# Refining a Minibinder Against Flavin Reductase

The target is a flavin reductase from Actinomycetota; the sequence shown may be one domain of it.

Target sequence: MSSFPTGVAVVTSLDTAGEPQGMTCTSLLSVTLRPPTLLVSLRHGSATLAAVIARGVFSVNLLHAGAREIAELFSRPVESRFSRVSWRLSAHGAPWLVDAALGVADCSVVGATDVRDHRLVFGEVRHVSVCESDALLYGRRRFGSWAVPAPDVGGRSTSGTGSAGTSPR

The binder is an 81-residue minibinder, and its starting design is the first "current lead", the design against which each change is compared.

Starting binder sequence: MEEYYFTVPKEEIPKLEDLMLDAIEEGDFEELAYLALFYMKYQADKKGDYEEIERLERAMGVRLNLKKDEESYTLIIKELN

This is the structural model for those sequences.
């Protein structure tokens, strides 16, 4: 059970034909290393992943709380998703969901690895655009805090399986 | 200069992909980041092919090393300025 939603985002890019692609992503990581780096998890077989890999550029659109319909739209195989949302190209050339997003992080792909039916993609953050709401200041702090030193990694090492809660599966 | 440590017991090495999938499902993004870096470095050391991992190190401003102990491997992440 989750008391508060963690950030829900839509990862976007342009495919080789210049068409917008995007999919909802709930596996978002902000790494505090220099320079700032995001880790996203994308399922194999999506047109969005193909666009991200082919273009080497993507954006992470952090959705505001009222954008549940947008999160659902981009989580389903719906034709012409981008005709149903307001969007513009970001400063670095990926779709920015201007009405749905609290902020957008434009990223360059700097590494990737496959994990079964997912591809983990590391993106160096090149630019961040935020809404003029004070609520986005909290999100920006979160982008800067995730590469936390793990001083006691040898204390109770769980090999990555020791979380007490369960995400929806 | 900061250093970060992430240790995986040797018996868990064959399960690394399962551990990453669990972290994805649980939303444990810090664990996922450490597991992913560990996995990529482990594979690079195993294959002797460092081109991709070195590109990632440069982009992130870090040096990654695996230290093998009797019962575990430890990923050492050293920040470079």

The structures and effects described here were computed by a structure prediction model, not measured, and real binding may differ.

## Helices 1 and 3 on the target's strands

The first trial placed isoleucine in place of Leu21, on the binder's first helix. Of the two, the current lead and the isoleucine variant, the better predicted binder of the target was the variant. Leu21 had lain against the target's Val115 and Arg116, and Ile21 kept both contacts. The two side chains are equally greasy and equal in size, so the local contacts do not explain the gain. The modelled pose also shifted, bringing a backbone-to-backbone hydrogen bond between the binder's Tyr5 and the target's Ser159, and a salt bridge from the binder's Glu31 to the target's Arg156. These may have helped. Ile21 was carried forward.

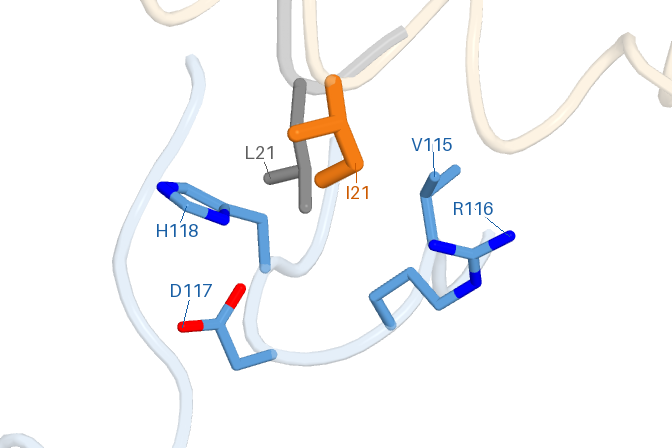
Isoleucine in place of Leu21 (old side chain gray, new one orange), with the target's Val115, Arg116, Asp117 and His118 in blue. These views use one predicted model apiece and draw its polar contacts as dashes; the text goes by what most predictions agree on, which may be fewer bonds.

The second trial put tyrosine in place of Met60, on the binder's third helix. The change likely made the binder, relative to the current lead, a much looser one, by prediction. Met60 had rested on the target's Val31, Thr32 and Thr37. With Tyr60 the model settled on no dependable placement of the binder, so there are no new contacts to compare. One plausible reason is that a bulky aromatic ring with a polar hydroxyl fits poorly where a slim, flexible methionine had been. The current lead kept Met60.

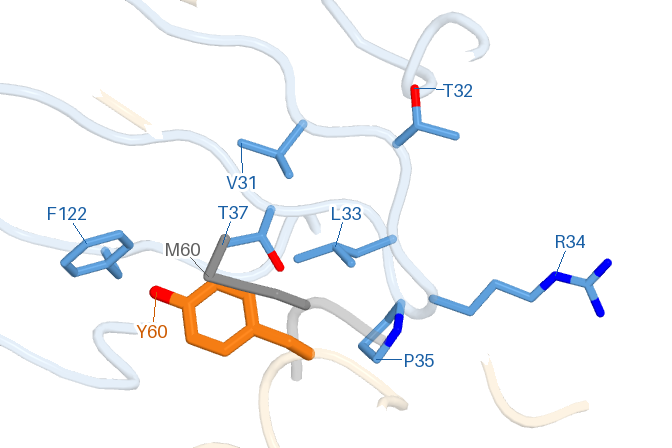
Tyrosine in place of Met60, with the target's Val31, Thr32, Leu33, Arg34, Pro35, Thr37 and Phe122.

## The side near Thr158 and Gly155

The third trial changed the second helix, with isoleucine in place of Tyr34. Relative to the current lead, this was predicted to make the binder an equivalent binder of the target. Tyr34 had touched the target's Thr158, whereas Ile34 held no lasting contact. The shifted pose also lost the Tyr5 hydrogen bond to Ser159 and the Glu31 salt bridge to Arg156, while the binder's Glu52 came to rest on the target's Gly111. Losses at one side and a gain at another may have roughly cancelled. Tyr34 stayed in the current lead.

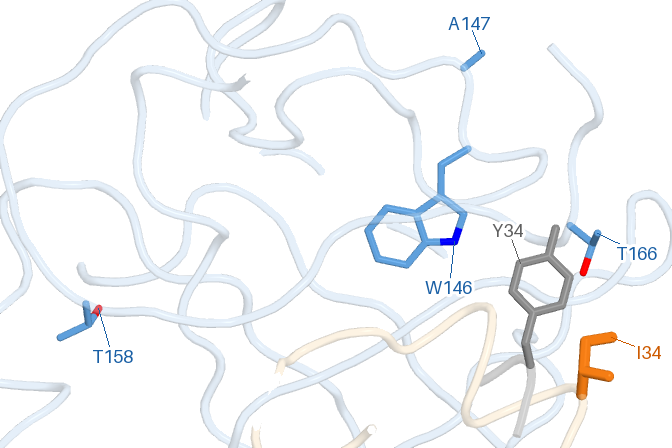
Isoleucine in place of Tyr34, with the target's Trp146, Ala147, Thr158 and Thr166.

The fourth trial put glutamate in place of Pro9, on the binder's first strand. Of the two, the current lead and the glutamate variant, neither was predicted to be the better binder. Pro9 had sat against the target's Gly155 and Arg156. Glu9 made no lasting contact, even though its negative charge could in principle have attracted Arg156, and the Tyr5 hydrogen bond to Ser159 disappeared as well. Since losing these contacts carried no predicted penalty, they probably contributed little. The current lead kept Pro9.

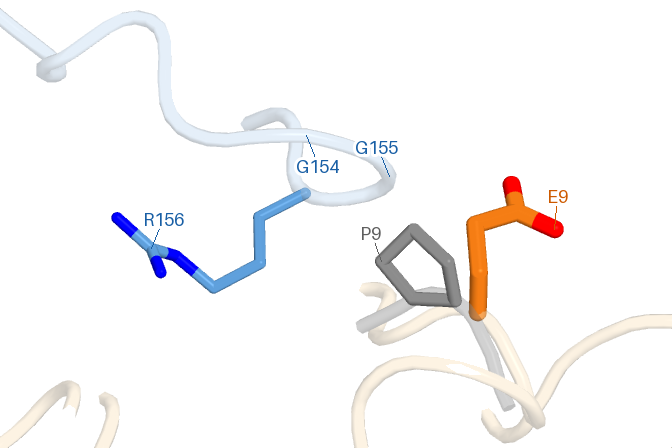
Glutamate in place of Pro9, with the target's Gly154, Gly155 and Arg156.

## Helix 3 from Gly111 to Thr37

The fifth trial put glutamine in place of Glu52, on the third helix. The change likely made the binder, relative to the current lead, a tighter one, by prediction. The Glu52 side chain had formed a hydrogen bond to the backbone of the target's Ala112. Gln52 kept that bond and also rested on Gly111. Glutamine is about the same size as glutamate but uncharged, so it may keep the bond without the cost of burying a charge. Elsewhere the binder's Met40 reached Gly111 and its Ala59 reached the target's Glu124, while the Tyr5 hydrogen bond and the Glu31 salt bridge were lost. Gln52 was carried forward.

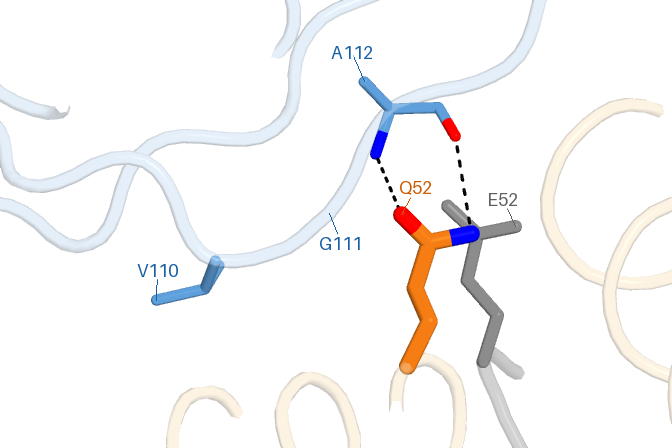
Glutamine in place of Glu52, with the target's Val110, Gly111 and Ala112.

The sixth trial returned to position 60, with leucine in place of Met60. Relative to the current lead, this was predicted to make the binder a poorer binder of the target. In this lead Met60 lay against the target's Leu33 and Thr37; Leu60 kept only Thr37. The pose shifted, and Ala59 lost its contact with Glu124. Leucine is as nonpolar as methionine but shorter and branched, so reach may matter here as well as greasiness. Met60 stayed.

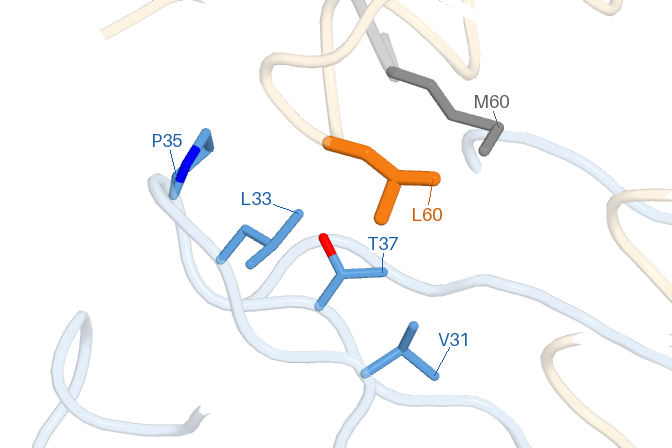
Leucine in place of Met60, with the target's Val31, Leu33, Pro35 and Thr37.

## Helix 2 between Leu29 and Ser157

The seventh trial put valine in place of Ala33, on the second helix. Of the two, the current lead and the valine variant, neither was predicted to be the better binder. Ala33 had only grazed the target's Leu29, Val31 and Leu39, and Val33 pressed firmly against all three. Added nonpolar contact would normally be welcome among such residues, yet no predicted benefit followed. The pose also shifted, which may have offset the local gain. Ala33 stayed in the current lead.

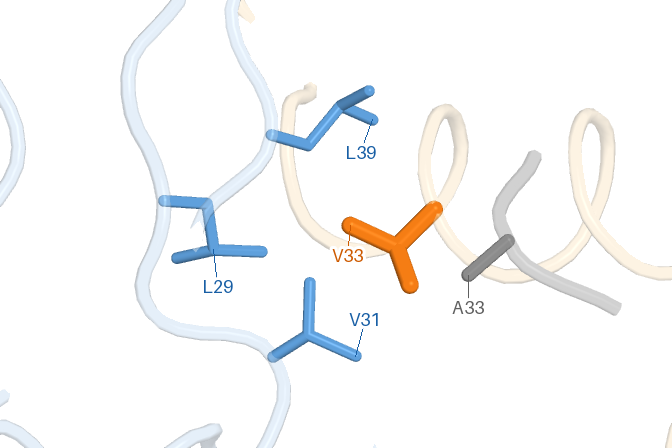
Valine in place of Ala33, with the target's Leu29, Val31 and Leu39.

The eighth trial, also on the second helix, put leucine in place of Glu30. The change likely made the binder, relative to the current lead, a looser one, by prediction. Glu30 had rested against the target's Ser157, and Leu30 moved to Pro149 instead. A charged side chain suits a polar, water-exposed neighborhood better than a greasy one does, which may account for the loss, although the pose shifted too. Glu30 stayed.

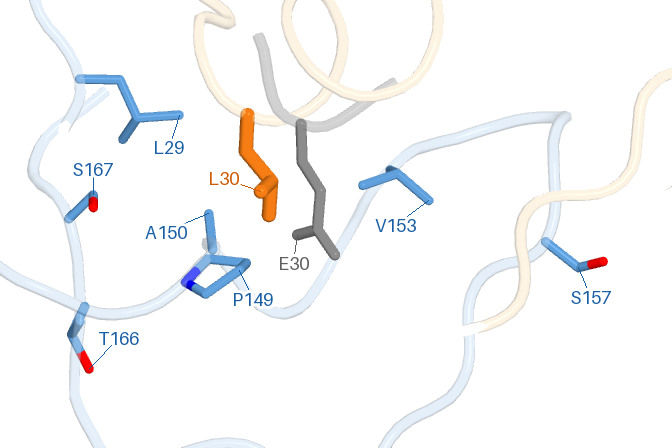
Leucine in place of Glu30, with the target's Leu29, Pro149, Ala150, Val153, Ser157, Thr166 and Ser167.

## Helix 3 beside Val110

The ninth trial put aspartate in place of Ala59, on the third helix. Relative to the current lead, this was predicted to make the binder a far poorer binder of the target. Ala59 had touched the target's Val110 and Glu124; Asp59 kept only Val110. Placing a negative charge near Glu124, which is also negative, probably caused repulsion. Contacts elsewhere went as well: Met40 and Gln52 both left Gly111, and the binder's Leu56 left the target's Phe122. The current lead kept Ala59.

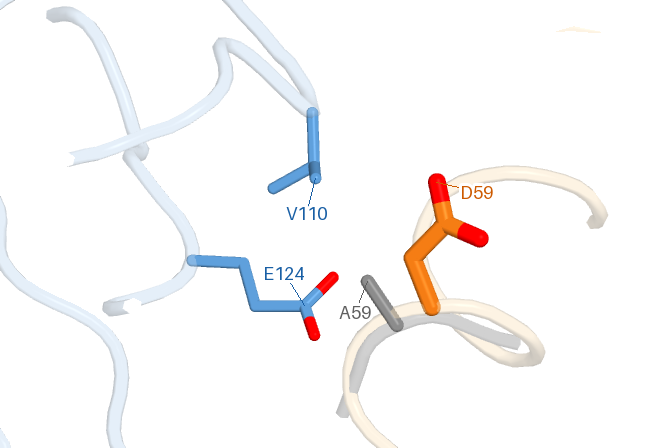
Aspartate in place of Ala59, with the target's Val110 and Glu124.

The tenth trial tested the same position with leucine in place of Ala59. Of the two, the current lead and the leucine variant, the better predicted binder was the current lead, by a wide margin. Leu59, like Asp59, kept Val110 and lost Glu124, and Met40 and Gln52 again came away from Gly111. Leucine carries no charge, so repulsion cannot be the reason this time. Its extra bulk, pushing the helix away from the target, is a reasonable inference. Ala59 stayed.

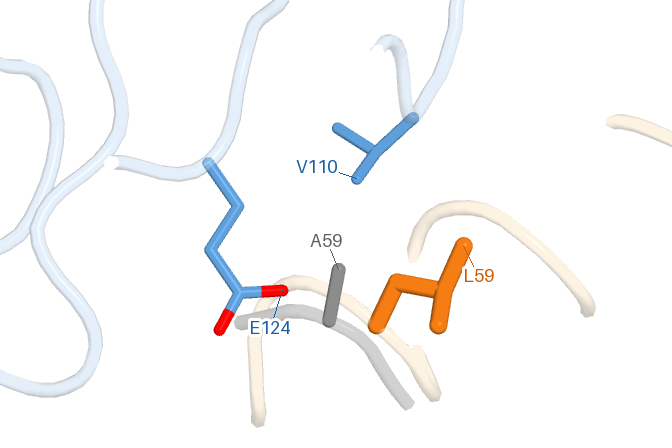
Leucine in place of Ala59, with the target's Val110 and Glu124.

The eleventh trial put lysine in place of Arg55, nearby on the same helix. The change likely made the binder, relative to the current lead, neither tighter nor looser, by prediction. Both side chains only brushed the target's Val110, and both are long and positively charged, so similar behavior is unsurprising. The model did show Met40 and Gln52 losing Gly111, and Gln52 losing its hydrogen bond to the backbone of Ala112; the contacts do not explain why this carried no predicted cost. Arg55 stayed.

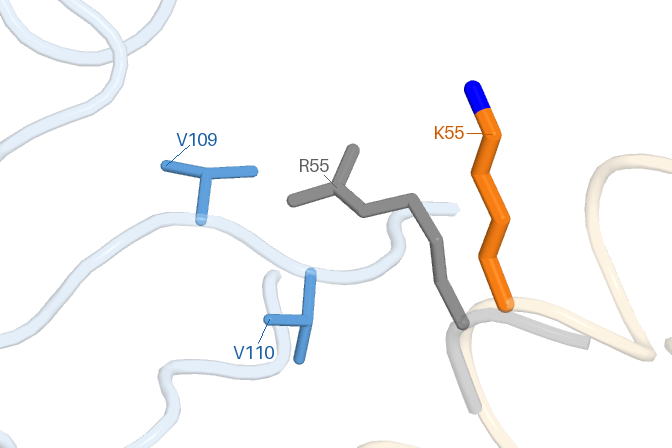
Lysine in place of Arg55, with the target's Val109 and Val110.

## The Arg116 corner

The twelfth trial put tyrosine in place of Glu17, on the first helix. Relative to the current lead, this was predicted to make the binder a far poorer binder of the target. Glu17 had rested on the target's Val115 and formed a salt bridge with Arg116. Tyrosine has no negative charge to offer that arginine, so the salt bridge could not be kept, which probably contributed. The model found no trustworthy placement for the variant, so its own contacts cannot be read. The current lead kept Glu17.

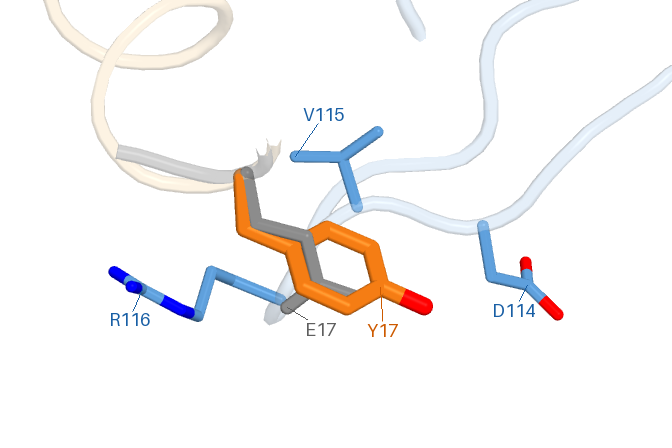
Tyrosine in place of Glu17, laid onto the earlier design's pose, with the target's Asp114, Val115 and Arg116.

## Helix 2 across the strands

The thirteenth trial put methionine in place of Phe29, on the second helix. Of the two, the current lead and the methionine variant, the better predicted binder was the variant, by a wide margin. Phe29 had touched only the target's Ser27. Met29 kept that contact and added Leu28, Leu29 and Leu39. A flexible, nonpolar chain can probably settle among these leucines more easily than a rigid ring. The pose shifted too, and Arg55 gained a firmer contact with Val110. Met29 was carried forward.

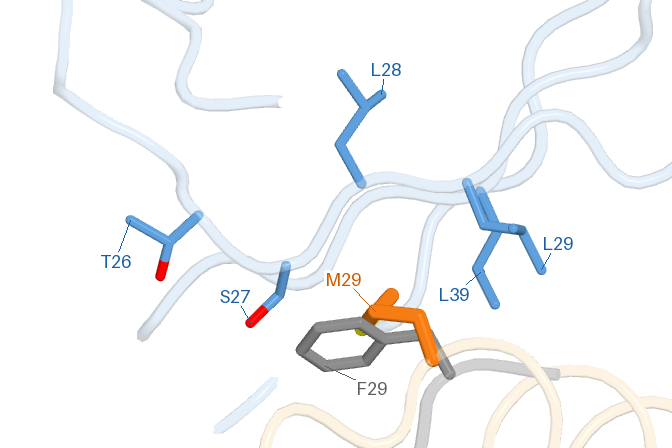
Methionine in place of Phe29, with the target's Thr26, Ser27, Leu28, Leu29 and Leu39.

The fourteenth trial put glutamine in place of Ala36, on the same helix. The change likely made the binder, relative to the current lead, a much looser one, by prediction. Ala36 had touched only the target's Phe122. Gln36 touched Thr113, Leu120 and Phe122, and formed hydrogen bonds to Thr113 and to the backbone of Leu120. More contacts therefore did not mean a better prediction. A larger, polar side chain may be costly to bury beside Phe122 and Leu120, and Met40 lost its contact with Thr113. Ala36 stayed.

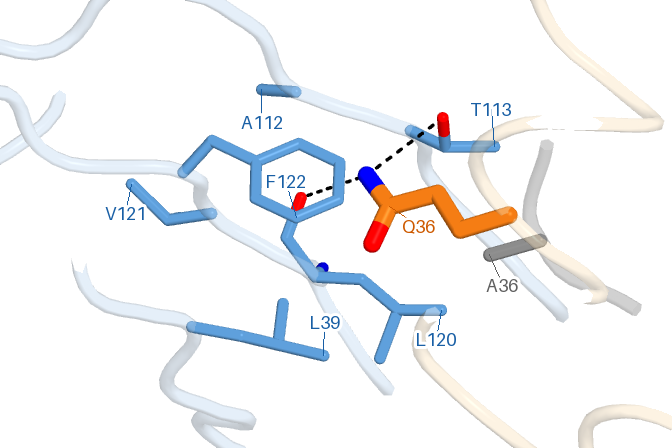
Glutamine in place of Ala36, with the target's Leu39, Ala112, Thr113, Leu120, Val121 and Phe122.

The fifteenth trial put tryptophan in place of Ala33. Relative to the current lead, this was predicted to make the binder an equivalent binder of the target. Trp33 lay against the target's Thr37, Leu39 and Phe122, far more than Ala33 had touched. In exchange, Met40 and Gln52 left Gly111, and Arg55 left Val110. The large aromatic ring may have gained locally what its bulk cost elsewhere. Ala33 stayed in the current lead.

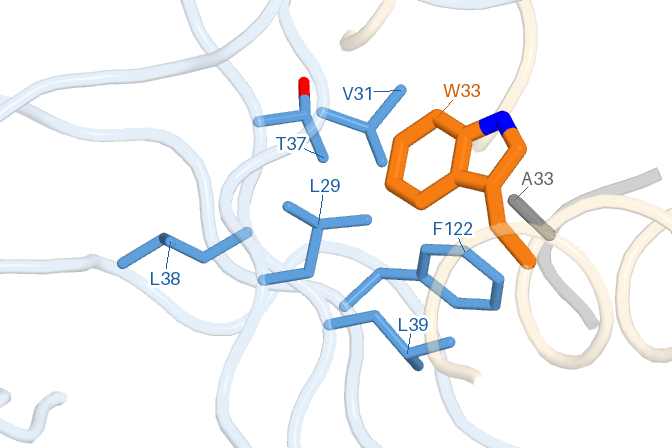
Tryptophan in place of Ala33, with the target's Leu29, Val31, Thr37, Leu38, Leu39 and Phe122.

The sixteenth trial put leucine in place of Tyr34. Of the two, the current lead and the leucine variant, the better predicted binder was the variant. Neither Tyr34 in this lead nor Leu34 held a lasting contact with the target, so the gain cannot be traced to position 34 directly. In the shifted pose, Glu30 came to rest on the target's Leu29, which may be part of the reason. Leu34 was carried forward.

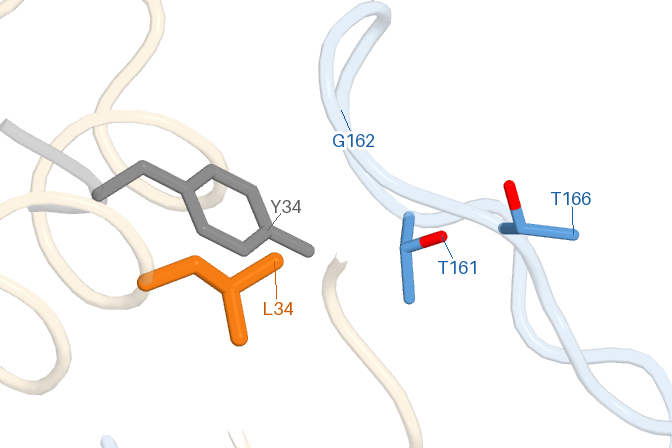
Leucine in place of Tyr34, with the target's Thr161, Gly162 and Thr166.

## The overall best design

The overall best design carries Ile21, Met29, Leu34 and Gln52, and it was predicted to bind far better than the starting design.

Final binder sequence: MEEYYFTVPKEEIPKLEDLMIDAIEEGDMEELALLALFYMKYQADKKGDYEQIERLERAMGVRLNLKKDEESYTLIIKELN

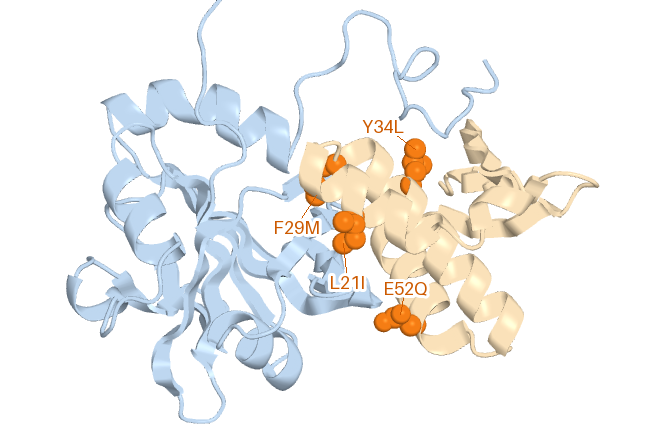
The whole final complex, with the target pale blue, the binder pale orange and the side chains that differ from the start shown as orange spheres.

## What this target favors in a binder

The predictions favor a binder whose helices cover the target's nonpolar strands and whose charges sit at the edge. On helix 1, Glu17 and Asp18 face Arg116, and a negative charge at 17 looks worth keeping; Ile21 lies on Val115 and Arg116. On helix 2, position 29 favors a flexible, nonpolar methionine among Leu28, Leu29 and Leu39, while position 36 favors a small alanine against Phe122. On helix 3, position 52 favors an uncharged glutamine that bonds to the backbone of Ala112, position 59 a small, uncharged alanine beside Val110 and Glu124, and position 60 a methionine near Thr32 and Thr37.

Other positions are more forgiving. Position 33 accepted valine or tryptophan without predicted gain or loss, as did position 55 with lysine and position 9 with glutamate. At position 34, isoleucine was neutral and leucine favorable, though in different leads and for reasons the contacts leave open.

The predictions advise against bulk or negative charge at 59, a larger polar side chain at 36, an aromatic ring at 17 or 60, and a greasy side chain at 30. They also caution against counting contacts alone: the fit of the whole interface appears to matter more than any single added touch.